The target is [ribosomal protein bS18]-alanine N-acetyltransferase from Actinomycetes.

Target sequence: MAQTIRVERMRSTDIDELLPIEQELFGAERWTAGMFRSELEQDHYYLVARDAAGVVLGYAGLAVMAPEEAWVNNLAVRRAAQRQGIGERLLTALLDEATRRGATRVLLEVAVDNAAAQQLYERHGFAAIAVRRGYYQPSNTDALVMARE

Starting minibinder: SDGYKYMLRFFTPEEIMRLFRRFLEDFTGRDQEELRKIVEKYGLDLNSAEDAARAYFEFMREQRRAR

All structures and outcomes here are computed rather than measured, with each effect judged by comparing predicted interfaces.

Does the binder's R65L variant hold on to the target more tightly in the prediction?

Result: Seemingly not; its predicted grip loosens greatly. In the starting design, our reference, loop residue R65 rests against target F26 and E29 and hydrogen-bonds to the E29 backbone. Leucine is shorter and cannot form side-chain hydrogen bonds, which may be why the variant cannot be placed reliably.

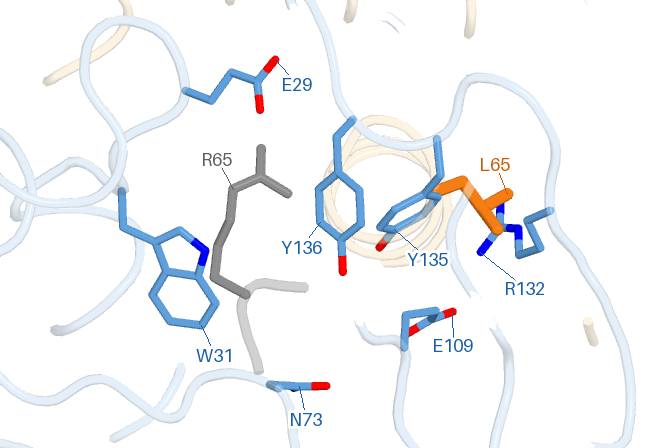
R65L overlaid on the reference pose, with the old side chain gray, the new one orange and target residues, including E29, W31 and N73, blue. Throughout, dashed lines are the polar contacts of just the one model drawn; some don't hold up in repeat predictions, and the text doesn't count them.

Is the target expected to be bound less tightly after D26Q+R65L?

Result: Yes, predicted binding is much weaker, with no dependable pose. Besides removing R65, this design neutralizes binder loop residue D26, which touches target T32 and forms a salt bridge with R37. R65L is damaging alone, so the effect of D26Q is unclear.

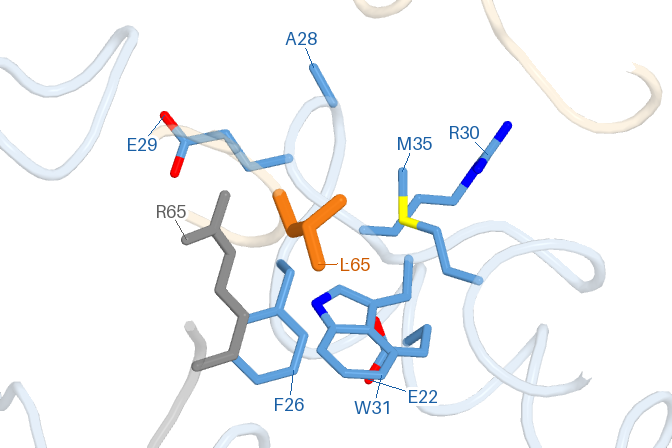
R65L from the double mutant, overlaid on the reference pose near target E22, F26 and E29.

Should E62N+R64N go into the affinity-maturation round?

Result: No; the pair is predicted to undermine binding severely. Binder E62, in helix 4, pairs with target R132, while R64, in the following loop, pairs with target E109 and lies against W71 and N73. Neutral asparagines can make neither salt bridge, perhaps explaining the uncertain pose, though neither mutation can be singled out.

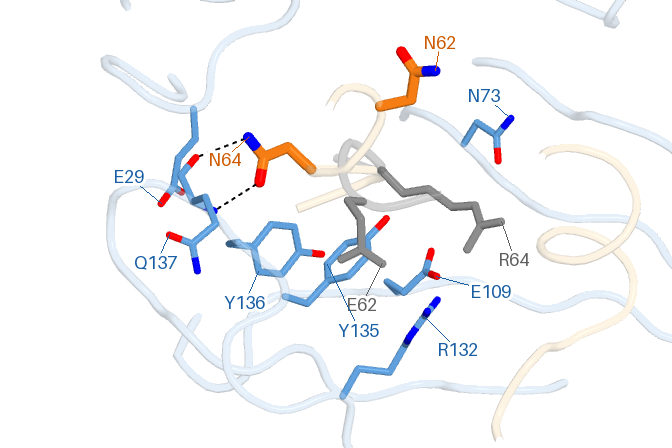
E62N+R64N with target N73, E109 and R132.

Does the modelled R64W variant grip the target more tightly?

Result: Seemingly not; its predicted hold is far looser and its placement unresolved. Tryptophan offers plenty of packing surface but lacks the charge that binder R64 presents to target E109. Its rigid rings may also fit poorly beside target W71 and N73.

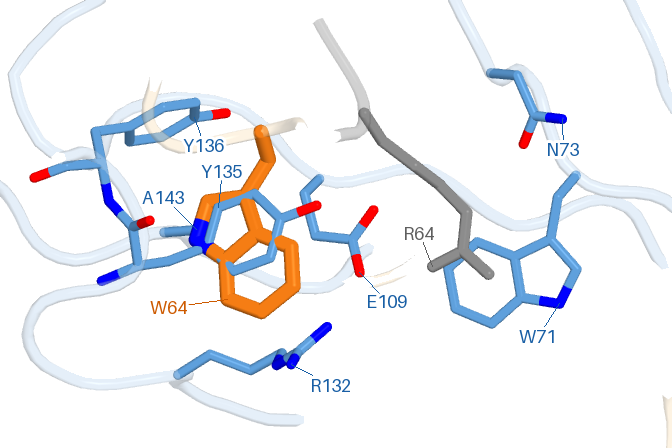
R64W overlaid on the reference pose beside target W71, N73 and E109.

Will predicted binding be weaker after R65V?

Result: Yes, much weaker in the model, and no convincing arrangement emerges. Like leucine, the short, branched valine cannot reproduce the arginine side chain's hydrogen bond to the target E29 backbone. Hydrophobic character alone seems insufficient here.

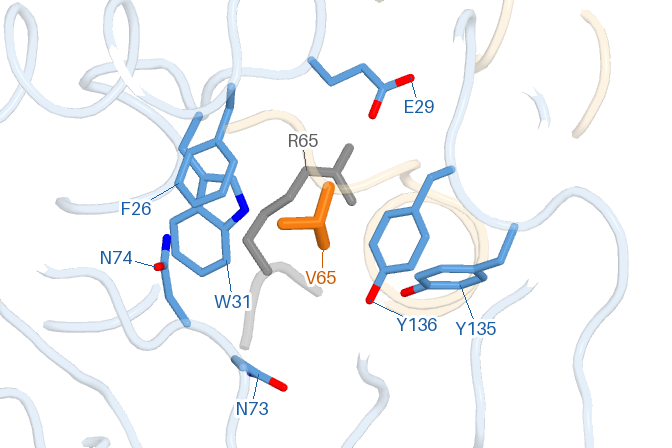
R65V overlaid on the reference pose near target F26, E29 and W31.

Should L19I+R67Q be taken into affinity maturation?

Result: Yes; the pair is predicted to boost binding, and this design becomes the reference. In binder helix 2, L19 touches target E41, whereas I19 also reaches S38 and Q42. At the binder's C-terminus, Q67 keeps the arginine's contact with target F26 and its backbone hydrogen bond to L75. Binder Q63 and R65 also settle against target W31, and R65 gains a salt bridge to target E22. Broader helix packing or a better-seated tail could be responsible, so neither mutation earns sole credit.

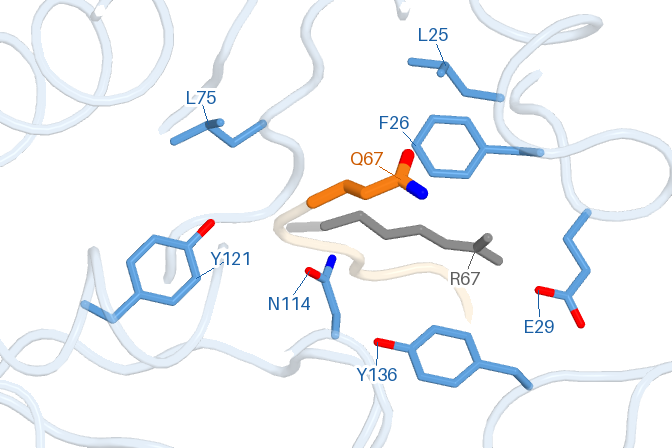
R67Q with target L25, F26 and L75.

Is the Q63R variant predicted to hold the target more tightly?

Result: Seemingly yes; its computed grip is much stronger, making it the reference. At the end of binder helix 4, Q63 leans on target W31 and makes a backbone hydrogen bond with it. Arginine keeps that bond but trades the packing for a hydrogen bond to the backbone of target R30. The binder's own R30 also gains contact with target Q137. Arginine's longer reach plausibly helps fasten the helix to the target loop around W31.

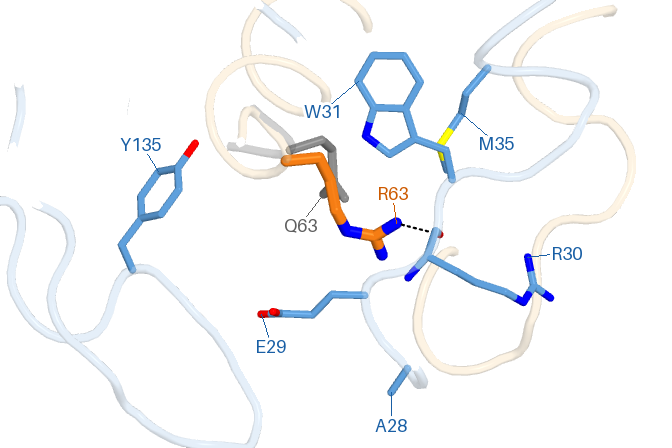
Q63R with target E29, R30 and W31.

Will the modelled target be bound less tightly after R65Y?

Result: Yes, predicted binding falls sharply, leaving no trustworthy pose. In the reference, binder R65 pairs with target E22, nestles against F26, W31 and N74, and hydrogen-bonds to the E29 backbone. Tyrosine might suit aromatic neighbors, but it cannot supply the salt bridge.

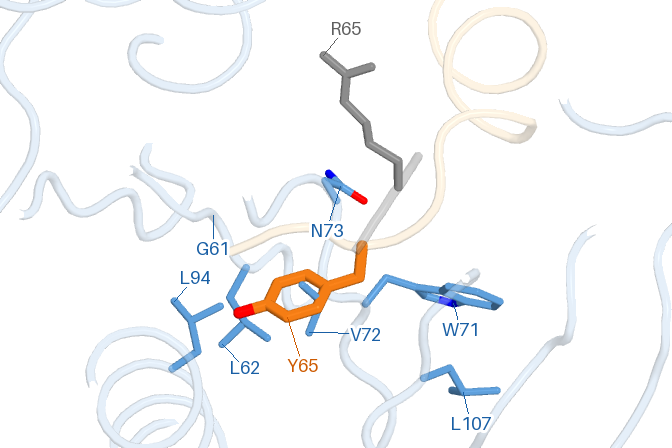
R65Y overlaid on the reference pose, with target W71, V72 and N73.

Does R65K belong in the affinity-maturation round?

Result: No; it is expected to weaken binding greatly. Lysine retains the links to target E22, F26 and E29, but packs against Y136 instead of W31 and N74. Binder R64 gains a hydrogen bond to target N73, while binder A66 loses one to target Y121. Positive charge seems insufficient: arginine's flat guanidinium group may matter too.

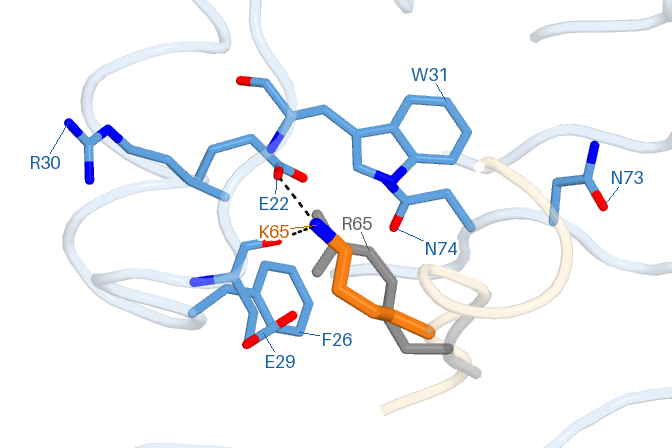
R65K with target E22, W31 and N74.

Does D26I give a tighter predicted hold?

Result: Apparently not; the modelled hold is far weaker and the binding position uncertain. Binder D26 touches target T32 and pairs with R37. Isoleucine would leave a nonpolar group facing that positive charge, a likely mismatch.

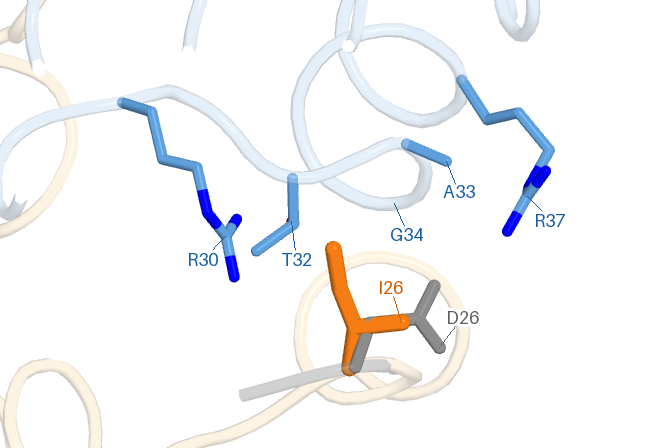
D26I overlaid on the reference pose near target T32 and R37.

Is looser binding expected after R65H?

Result: Yes, predicted binding is much looser. Histidine keeps the packing against target F26 and W31 and hydrogen-bonds to E22 and N74, but loses the E22 salt bridge and the bond to the E29 backbone. Binder Y6, I19 and D26 also lose packing against target H44, S38 and T32, respectively. Together with lysine, this suggests that the site wants reach, charge and a flat face at once.

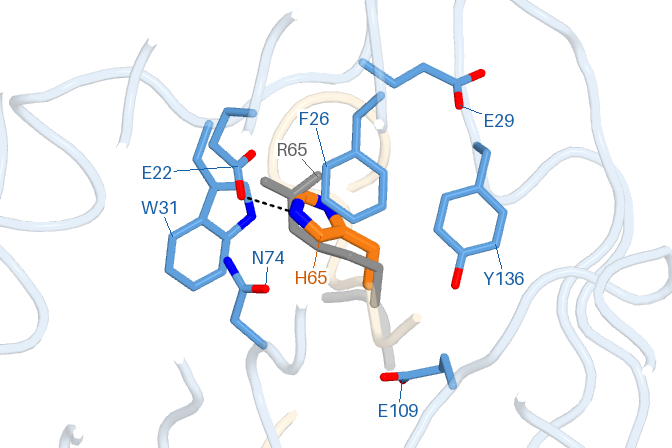
R65H with target E22, F26, W31 and N74.

Should R65L, made on the current reference, go into affinity maturation?

Result: No; predicted binding again drops steeply, with no reliable placement. Leucine cannot replace the polar links to target E22 and E29, and the mutations carried forward apparently do not compensate.

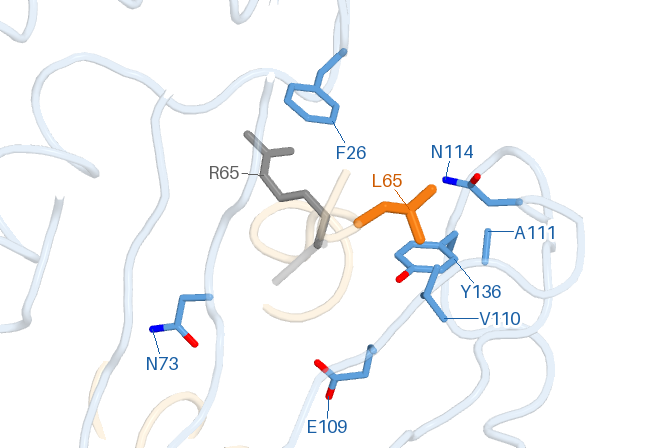
R65L with target F26, N73 and Y136.

Does the R65W variant cling more tightly in the model?

Result: Seemingly not; its predicted grip slackens greatly and its pose is in doubt. Tryptophan is flat, like the tip of binder R65, but has no charge for target E22 and may be too bulky beside F26 and W31.

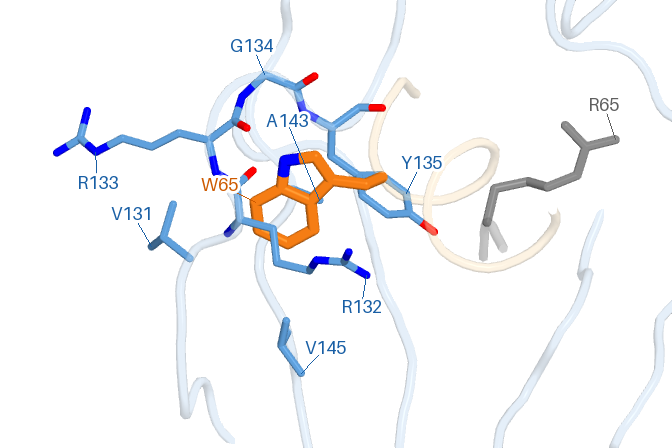
R65W overlaid on the reference pose, with target R132, R133 and Y135.

Will computed binding be less tight after F57W?

Result: Yes, far less tight in the prediction. In binder helix 4, F57 rests on target M65, whereas W57 finds no consistent partner. Binder M7 also loses contact with target Q42, and binder R30 loses hydrogen bonds to the backbones of target A28 and Q137. The larger ring may disturb how the whole binder sits.

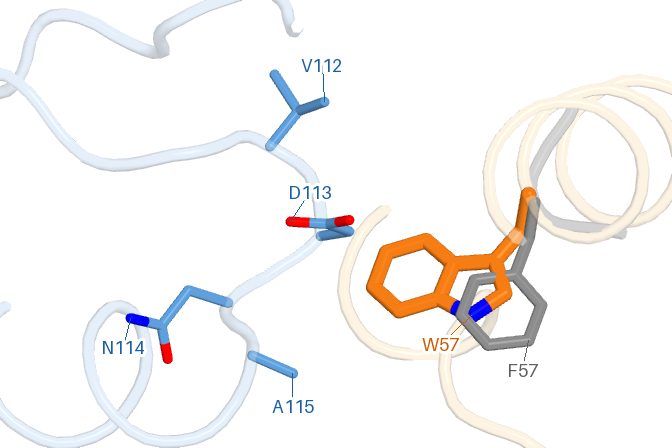
F57W, with the reference binder overlaid on the new pose, and target V112, D113 and N114.

Should F10R enter the affinity-maturation round?

Result: Yes; it is predicted to strengthen binding and joins the reference. In binder helix 1, F10 has no lasting target contact, while R10 hydrogen-bonds to the backbone of target V64. This added polar anchor seems to outweigh the packing lost between binder M7 and target Q42, and between binder R30 and target Q137.

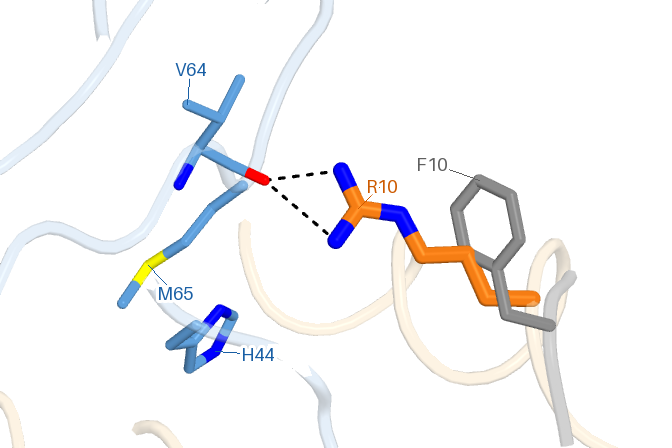
F10R with target H44, V64 and M65.

Is the E25F variant expected to hold on more tightly?

Result: Seemingly not; its predicted hold weakens drastically, so the reference stands. Binder loop residue E25 forms a salt bridge with target R37. Phenylalanine removes that charge pairing, which may explain why no credible pose is found.

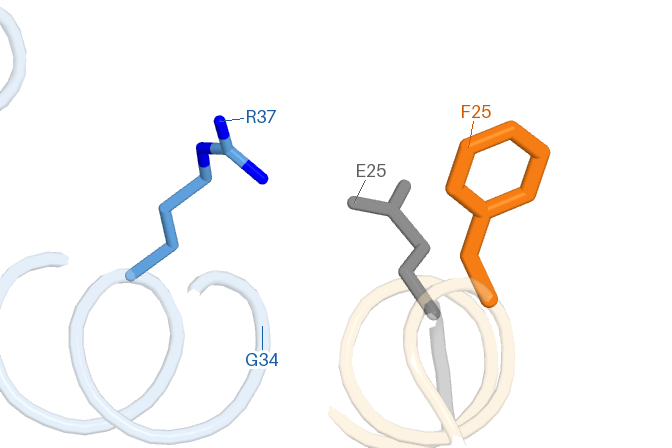
E25F overlaid on the reference pose near target G34 and R37.

The best design overall carries F10R+L19I+Q63R+R67Q. Its interface is confidently modelled, and its predicted binding is far better than that of the start.

Final sequence: SDGYKYMLRRFTPEEIMRIFRRFLEDFTGRDQEELRKIVEKYGLDLNSAEDAARAYFEFMRERRRAQ

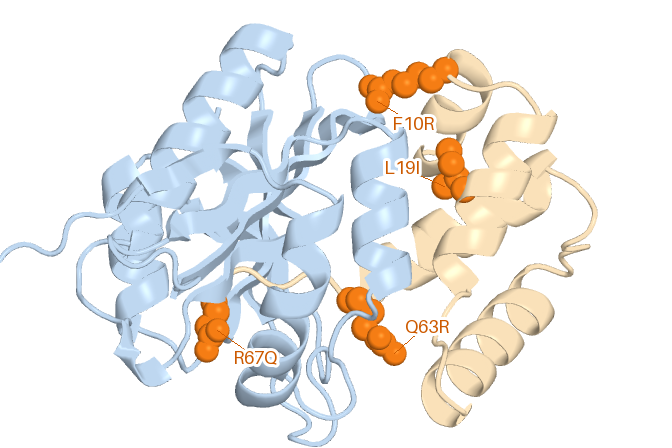
The final complex, with the target pale blue, the binder pale orange and the mutated side chains as orange spheres.

The predictions favor a binder anchored by the end of helix 4 and its tail. Binder position 63 does better with arginine than glutamine, reaching the target R30 backbone, and position 64 favors arginine facing target E109. Binder position 65 appears to need arginine to combine charge pairing with target E22, hydrogen bonding to E29 and packing against F26 and W31. Lysine, histidine, leucine, valine, tyrosine and tryptophan all fare far worse there.

Elsewhere on the binder, the predictions favor acidic residues at 25 and 26 near target R37, phenylalanine at 57 against target M65, and arginine at 10 reaching the target V64 backbone. Isoleucine at 19 and glutamine at 67 are supported only as a pair. The changes to avoid are replacing the charged anchors with hydrophobic side chains, enlarging the ring at 57, and treating lysine as a substitute for arginine at 65.